# Shaping a minibinder for a flavodoxin-like domain

The binder covers a surface made mostly of loops, along with a short helical stretch, where exposed hydrophobic side chains lie among charged and polar ones. This surface belongs to the target, a flavodoxin-like domain-containing protein from Bacillota. The binder is a 74-residue minibinder with three helices.

Target sequence: MNNENQSAIVFFSKDGNTKIGAKRLNERLNGKIIELTEARKGNVLQAFLKMGSKLQGSPWDGIKDATDIYLMQPIWASNAVPAMNAFLKKANFQGKTVTIITFQVSPDLNGSDKVHQAIGERVKNKQGIVKATYALIGGGIGECAGEEKINPQIDGIVI

Starting binder sequence: MPYEFEVAEDLTDEEKQELAQRMDESYDADPEGKYAERIAADRRYLLEILAKKHGLPIEAVEETMAYLAMQYLN

Backbone model:
């Protein structure tokens, strides 16, 4: 008897880098892709305060049957983006493993460790198991690096 | 070298609650963009708190926050 495990990607993308990454990763996962969309655009001030923006729809329903979750987002002001904060606030990760993937313009990977740890604690507080974290490099400010730069980094993620 | 702020940790729980409430009201009330000055006021409120707590001119806080806001954006 097999186990019908499902992978799901939950992502937010501002400039297209994370969206490219999510699409590429799902070519390997063959899972569900859930884009977090905001009823009202979040801002960096909310990120500084670790607050959530207002999400459209019910993205939490999208992971109900998934056991292997990939959270993908840019880092804003050394924090998770407001959309992901809103998602994490109501998420339930019981019975799920979670991989944390972030995009940044800076190659300083030490800056991302604190963000990954903070997101990881929220995942654990929602009964999830953090499987891995990855810090990936996107384009410059307001720019998308494109598939040629992003895809090789995604291909290095262990699924 | 830019200053390092732990913005959420620098505020009291009361300050965070008030700012969160202000920002929720501003964003929920502004579907047409006509309340942009409320968002600017919320930002100014935060800058003044940080300036006081770090003993810095408000201009230095604003510059640091702008620098931090631009890091890691993608």
């Amino acid at each position: 008897m097999n186990n019908e495990n499902q992978s799901a990607i939950v992502f937010f993308s501002k400039d297209g880098n994370t969206k490219i990454g999510a699409k590429r990763l799902n070519e390997r996962l063959n899972g569900k892709i859930i884009e977090l969309t905001e009823a009202r655009k979040g801002n960096v001030l909310q990120a500084f305060l670790k607050m959530g923006s207002k999400l459209q729809g019910s993205p939490w329903d999208g992971i109900k049957d998934a056991t292997d979750i990939y959270l993908m987002q840019p880092i804003w002001a050394s924090n998770a983006v407001p959309a992901m904060n809103a998602f994490l606030k109501k998420a339930n990760f019981q019975g799920k493993t979670v991989t944390i993937i972030t995009f940044q313009v800076s190659p300083d990977l030490n800056g991302s460790d604190k963000v990954h740890q903070a997101i990881g604690e929220r995942v654990k507080n929602k009964q999830g198991i953090v499987k891995a974290t990855y810090a990936l490099i996107g384009g410059g400010i307001g720019e998308c690096a494109g598939e040629e730069k992003i895809n090789p980094q995604i291909d290095g993620i262990v699924i | 070298m830019p200053y390092e702020f732990e913005v959420a940790e620098d505020l009291t729980d009361e300050e965070k609650q008030e700012l969160a409430q202000r920002m929720d009201e501003s964003y929920d009330a502004d579907p047409e963009g006509k309340y942009a000055e409320r968002i600017a006021a919320d930002r100014r409120y935060l800058l003044e708190i940080l300036a006081k707590k770090h003993g810095l001119p408000i201009e230095a806080v604003e510059e640091t926050m702008a620098y931090l806001a631009m890091q890691y954006l993608n």

All structures and binding outcomes here are computed predictions, not laboratory measurements. Each mutant is built from the running best, initially the starting design, and compared with it. Target residues are labelled as such; all others are the binder's.

## Methionine in place of Pro31

Problem: Is this loop mutation good or bad for binding?

Solution: Neither, by prediction. Pro31 has no steady target contact, and the mutant cannot be placed reliably, so contacts offer no explanation. Proline stays.

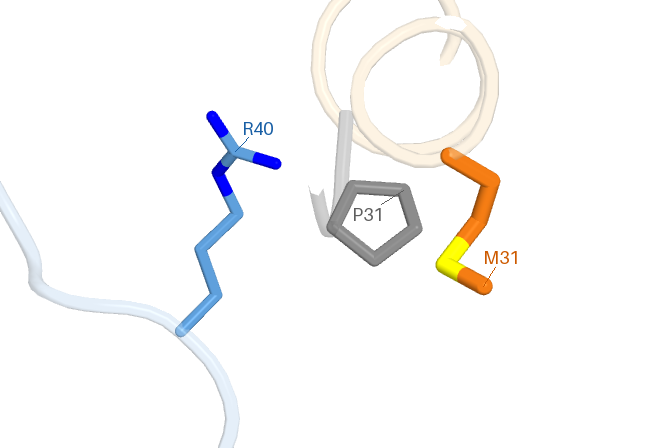
Methionine in place of Pro31, overlaid on the earlier pose near target Arg40, with the old side chain gray, the new one orange and target residues blue. The close-ups each come from a single predicted structure, whose polar contacts are dashed; only those that persist from model to model count as bonds in the text.

## Phenylalanine in place of Ala20

Problem: Would this mutant outcompete the running best for the target?

Solution: Plausibly not; they are predicted to be evenly matched. Ala20, in helix 1, only grazes target Met51. A ring could reach further, but the mutant's pose is too uncertain to tell. The running best is unchanged.

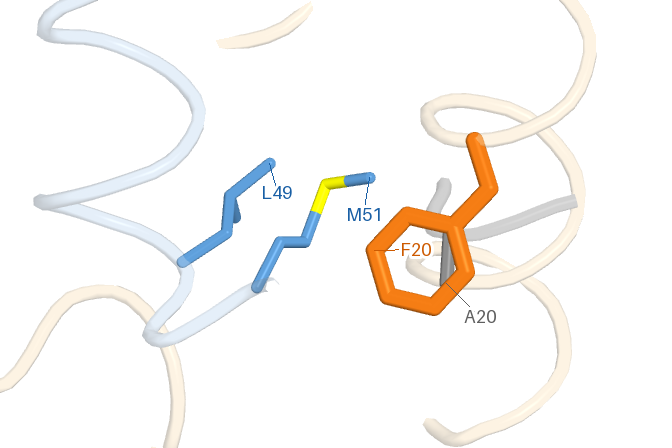
Phenylalanine in place of Ala20, with target Leu49 and Met51.

## Aspartate in place of Met70

Problem: How would you characterise this mutation's effect on binding?

Solution: Unfavourable: predicted binding suffers. Met70, in helix 3, rests against target Ile141, while the mutant has no dependable pose. A short, charged side chain probably suits that hydrophobic neighbour poorly. Methionine stays.

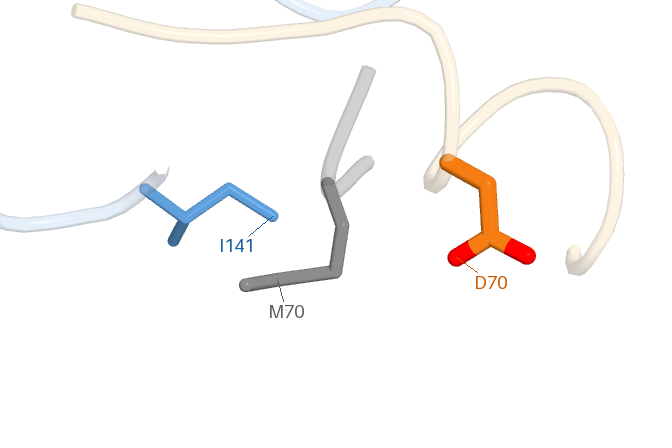
Aspartate in place of Met70, with target Ile141.

## Leucine in place of Val7, phenylalanine in place of both Leu68 and Ala69, threonine in place of Asn74

Problem: Is this combination good or bad for binding?

Solution: Bad, by prediction. Loop residue Val7 and helix 3 residues Leu68 and Ala69 surround target Phe48. Terminal Asn74 hydrogen-bonds to the backbone of target Asp15 and Gly139. Three larger side chains may crowd the target's ring, but the pose is uncertain and no single mutation can be blamed. None is kept.

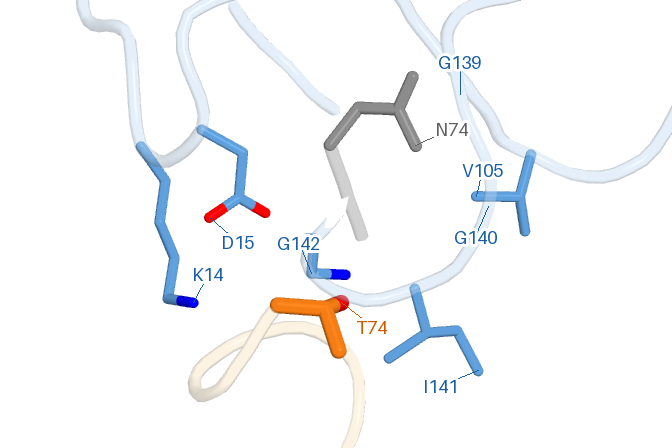
Threonine in place of Asn74, overlaid on the earlier pose near target Lys14, Asp15, Val105 and Gly139.

## Isoleucine in place of Pro2, leucine in place of Tyr27, lysine in place of Leu68, glutamate in place of Leu73

Problem: Would this mutant outcompete the running best?

Solution: Yes, the prediction suggests it would. Position 2 has no steady contact either way. Leu27, in helix 1, inherits the contact with target Arg40, and Lys68 the one with target Phe48. In the tail, Glu73 keeps a backbone hydrogen bond to target Ile75, trades packing against target Trp76 for a backbone hydrogen bond, and touches target Gln104. Asn74 leaves target Phe103. This comparison cannot divide the credit, and all four mutations enter the running best.

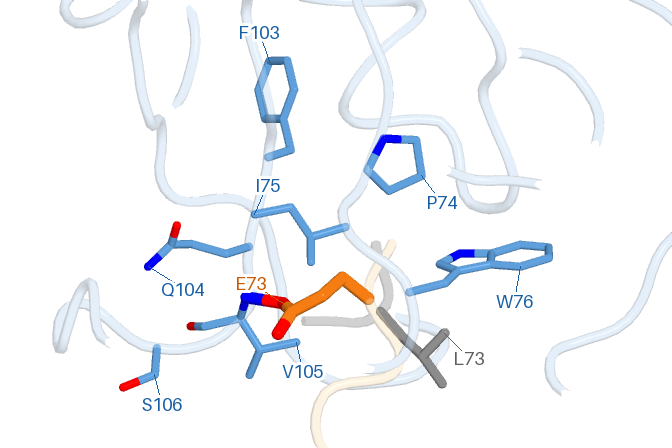
Glutamate in place of Leu73, with target Ile75, Trp76, Phe103 and Gln104.

## Glutamate in place of Ala69

Problem: What effect does this mutation have on binding?

Solution: Neutral: predicted binding is about the same. Both side chains lie against target Phe48, perhaps because glutamate can offer its methylene groups while pointing its charge away. Alanine stays.

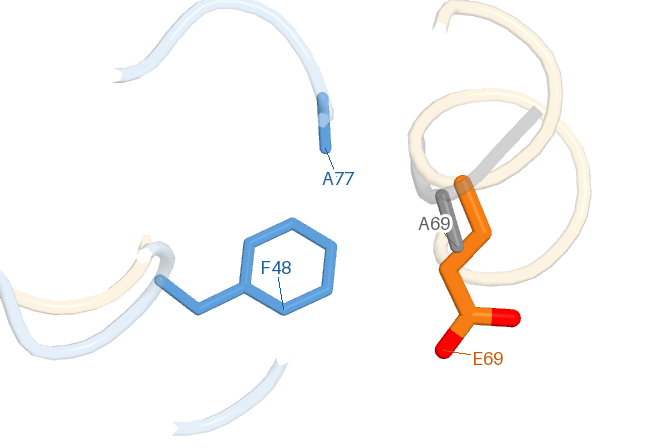
Glutamate in place of Ala69, with target Phe48 and Ala77.

## Threonine in place of Asp24, tyrosine in place of Arg43, aspartate in place of Met70, leucine in place of Glu73

Problem: Are these mutations good or bad for binding?

Solution: Bad, as modelled. Position 24, in helix 1, loses its salt bridge and hydrogen bond to target Arg40, and position 73 loses its hydrogen bonds to target Ile75 and Trp76. Tyr43, in helix 2, makes fuller contact with target Leu45, as does Asp70 with target Ile141. The added packing apparently cannot repay the lost polar bonds, and the set is dropped.

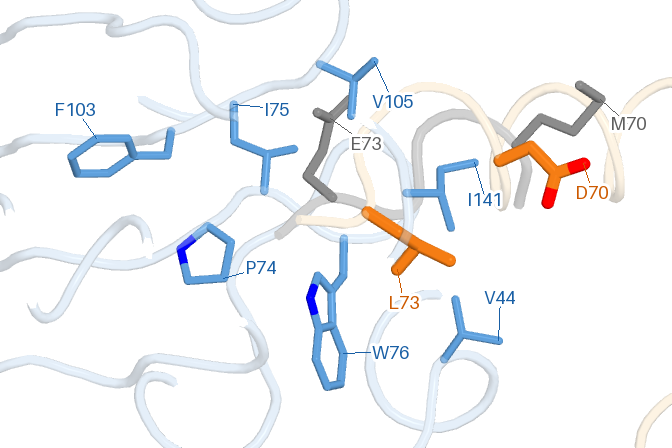
Leucine in place of Glu73 and aspartate in place of Met70, with target Ile75, Trp76 and Ile141.

## Glutamate in place of Leu27, valine in place of Arg43, arginine in place of Met65, phenylalanine in place of Tyr72

Problem: Would this mutant beat the running best to the target?

Solution: No, it is predicted to lose by a wide margin. Beforehand, Leu27 meets target Arg40 and Arg43 brushes target Leu45, while Met65 and Tyr72 in helix 3 touch target Phe48 and Trp76 respectively. Placing charges at two packing positions may be costly, but without a reliable pose the cause remains open. Nothing carries forward.

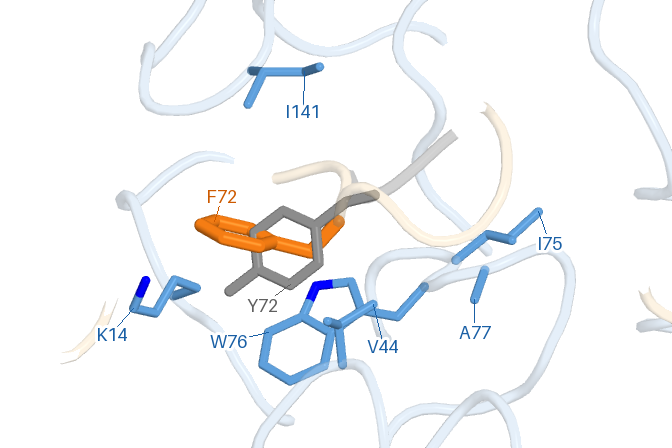
Phenylalanine in place of Tyr72, with target Ile75, Trp76 and Ala77.

## Isoleucine in place of Met23

Problem: How would you characterise this mutation's effect?

Solution: Strongly favourable: predicted binding improves greatly. This helix 1 position keeps target Leu45 as a partner and exchanges target Gln46 for target Met51. Leu27 now reaches target Gln46, Ile39 meets target Asn43, and Pro31 forms a backbone hydrogen bond with target Lys41, although Asp24 loses its backbone bond to target Arg40. The branched, less flexible isoleucine may seat the whole region more snugly. Ile23 joins the running best.

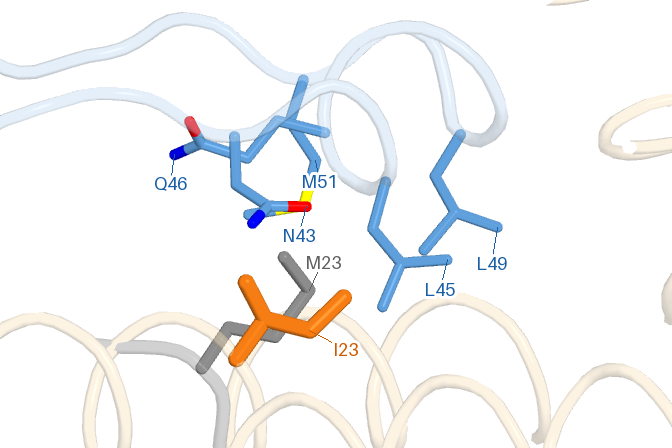
Isoleucine in place of Met23, with target Leu45, Gln46 and Met51.

## Methionine in place of Leu11, leucine in place of Glu73

Problem: Is this pair good or bad for binding?

Solution: Bad, according to the prediction. Loop residue Met11 makes fuller contact with target Leu49. Leu73 still touches target Trp76 but lacks the backbone bond to target Ile75. Leu27 also loses target Gln46, and Ile39 loses target Asn43 and Leu45. These losses seem to outweigh the gain, though neither mutation is isolated. Both are dropped.

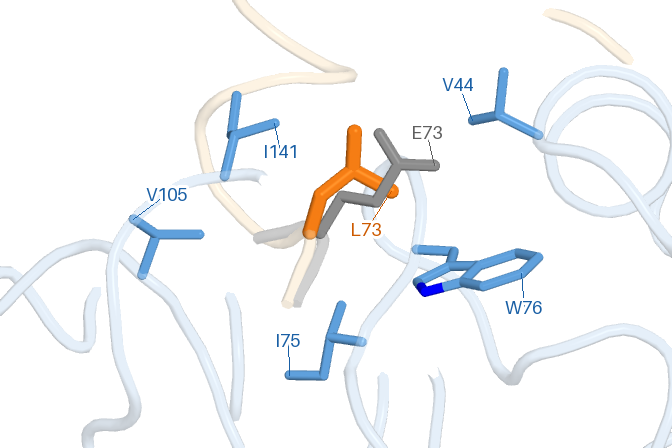
Leucine in place of Glu73, with target Ile75 and Trp76.

## Leucine in place of Lys68

Problem: Would this mutant outcompete the running best?

Solution: Plausibly not; their computed binding is similar. Either side chain lies against target Phe48, suggesting that lysine's hydrocarbon stem serves as well as leucine. Leu46 loses target Leu49, and Asn74 its bond to target Gly139, at no evident cost. Lysine stays.

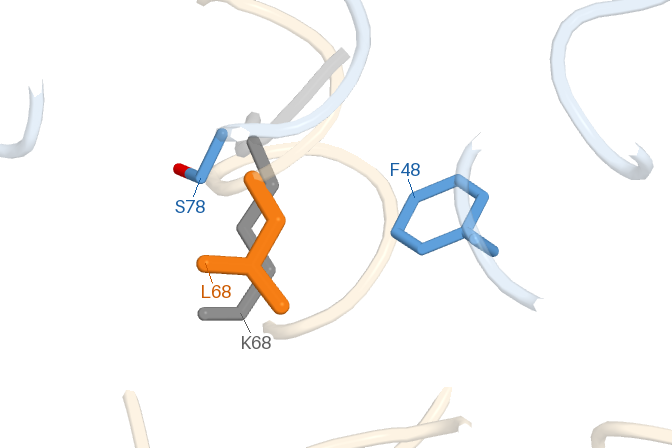
Leucine in place of Lys68, with target Phe48 and Ser78.

## Tyrosine in place of Leu27

Problem: What does this mutation do to binding?

Solution: It is strongly unfavourable: predicted binding falls sharply. Tyrosine still touches target Arg40 and adds a hydrogen bond to the backbone of target Lys41, but loses target Gln46. Despite new contacts elsewhere, Asp24 loses its salt bridge to target Arg40, Pro31 its bond to target Lys41, and Ile39 its contact with target Asn43. The bulky ring probably disturbs this network. Leucine stays.

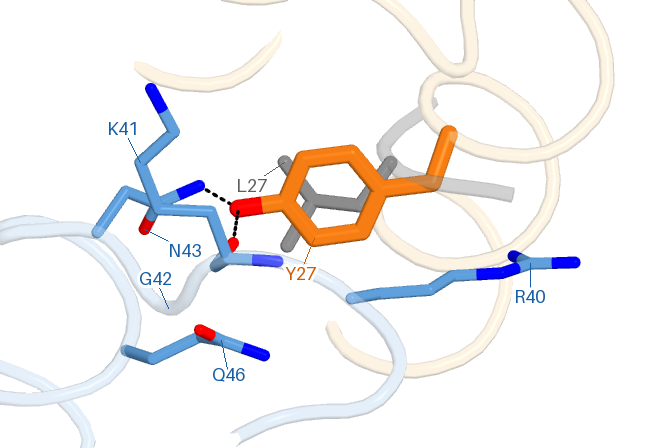
Tyrosine in place of Leu27, with target Arg40, Lys41, Asn43 and Gln46.

## Methionine in place of Ile23, aspartate in place of Met70, glutamate in place of Gln71, leucine in place of Glu73

Problem: Is this set good or bad for binding?

Solution: Very bad, by prediction. The contacts that arrived with Ile23 disappear, and Asp70 only skims target Ile141. Positions 71 and 73 lose their backbone bonds to target Ser106 and Ile75 respectively. The earlier single mutations at 23 and 70 suggest that both contribute, while the share of Glu71 is unknown. The running best stands.

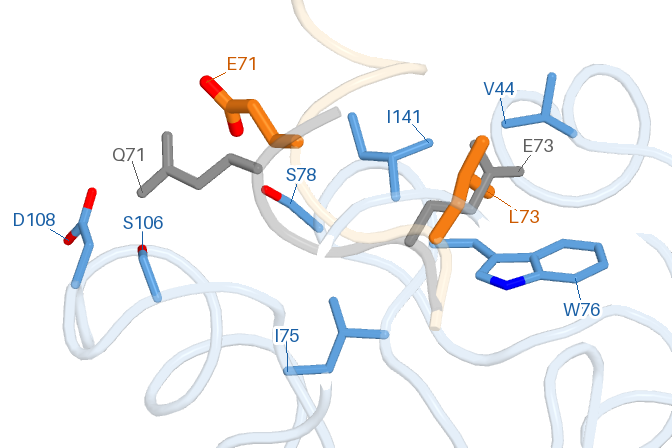
Leucine in place of Glu73 and glutamate in place of Gln71, with target Ile75, Trp76, Ser78, Ser106 and Asp108.

## Isoleucine in place of Tyr72

Problem: Would this mutant win a competition with the running best?

Solution: Plausibly not; they are modelled as evenly matched. Tyrosine touches target Ile75, Ser78, Gln104 and Gly111, whereas isoleucine settles against target Trp76. One patch of packing may substitute for the other. Tyrosine stays.

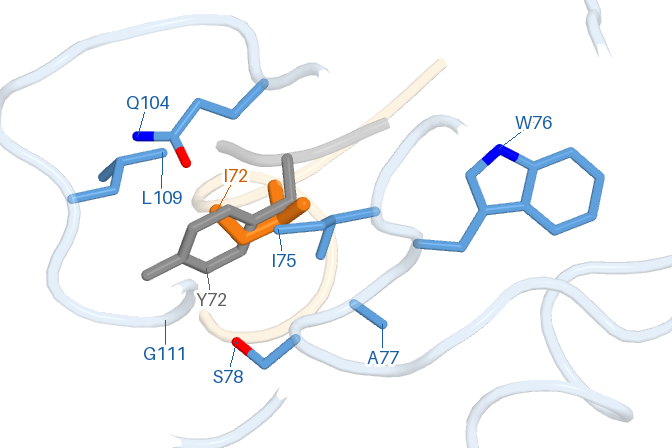
Isoleucine in place of Tyr72, with target Ile75, Trp76, Ser78, Gln104 and Gly111.

## Alanine in place of both Glu9 and Ile39

Problem: How would you characterise this pair's effect on binding?

Solution: Unfavourable: computed binding weakens. Loop residue Glu9 forms a salt bridge with target Lys50, and Ile39, in helix 2, leans on target Asn43 and Leu45. Neither alanine holds a steady contact, presumably being too short. Either loss could be responsible, and neither mutation is kept.

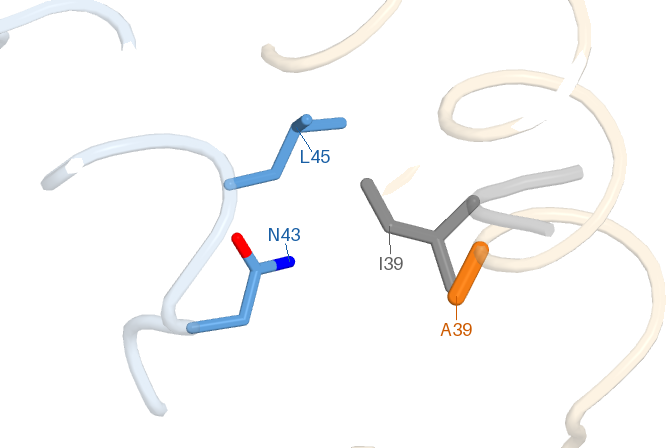
Alanine in place of Ile39, with target Asn43 and Leu45.

## Phenylalanine in place of Ala20, arginine in place of Gln71

Problem: Are these mutations good or bad for binding?

Solution: Good, by prediction. Phe20 keeps alanine's contact with target Met51. In helix 3, position 71 trades a backbone bond to target Ser106 for packing and a salt bridge with target Asp108. Pro31 also gains contact with target Arg40. The charge pair is a plausible cause, since Phe20 alone is neutral in the starting design, but that background differs and Arg71 is never tested alone. Both enter the running best.

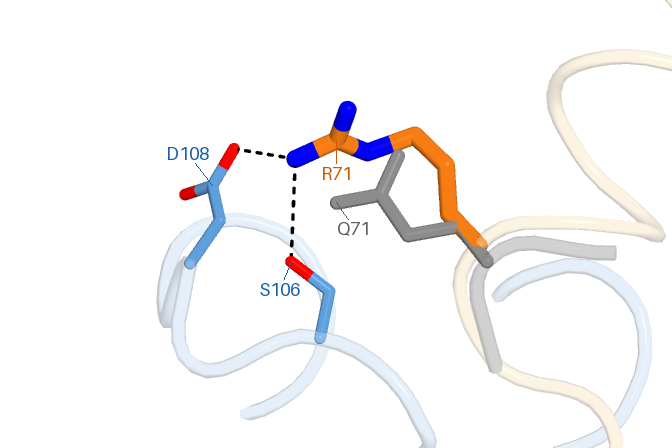
Arginine in place of Gln71, with target Ser106 and Asp108.

## The resulting design

The overall best carries Ile2, Phe20, Ile23, Leu27, Lys68, Arg71 and Glu73. Its interface is confidently modelled, and it is predicted to bind far better than the starting design.

Final sequence: MIYEFEVAEDLTDEEKQELFQRIDESLDADPEGKYAERIAADRRYLLEILAKKHGLPIEAVEETMAYKAMRYEN

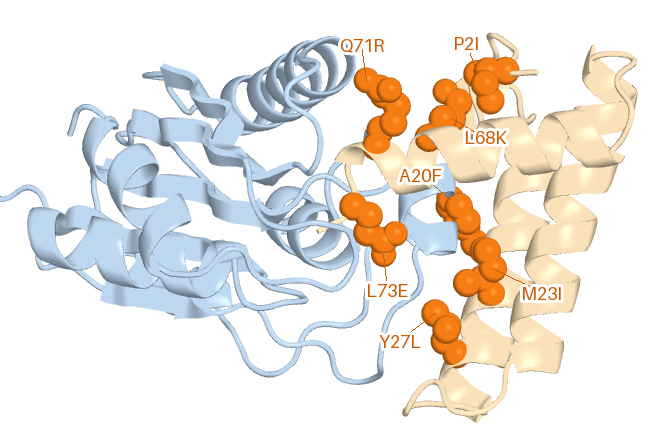
The whole final complex, with the target pale blue, the binder pale orange and side chains that differ from the start as orange spheres.

## What this target wants from a binder

The predictions most clearly favour branched aliphatic side chains on helix 1: isoleucine at 23 against target Leu45 and Met51, and leucine at 27 against target Arg40 and Gln46. They also favour hydrophobic methionine over aspartate at 70, beside target Ile141.

Evidence from combined mutations, which is less certain, favours complementary charges: Glu9 with target Lys50, Asp24 with target Arg40, and Arg71 with target Asp108. It also supports a sizeable nonpolar residue at 39 and glutamate at 73, although the latter's lasting contact is through its backbone.

Val7, Met65, Lys68 and Ala69 enclose target Phe48, with some latitude: leucine at 68 or glutamate at 69 changes predicted binding little, as does isoleucine at nearby 72.

The predictions argue against methionine at 23, tyrosine at 27 and aspartate at 70 and, more tentatively, against leucine at 73 or enlarging several side chains around target Phe48 at once.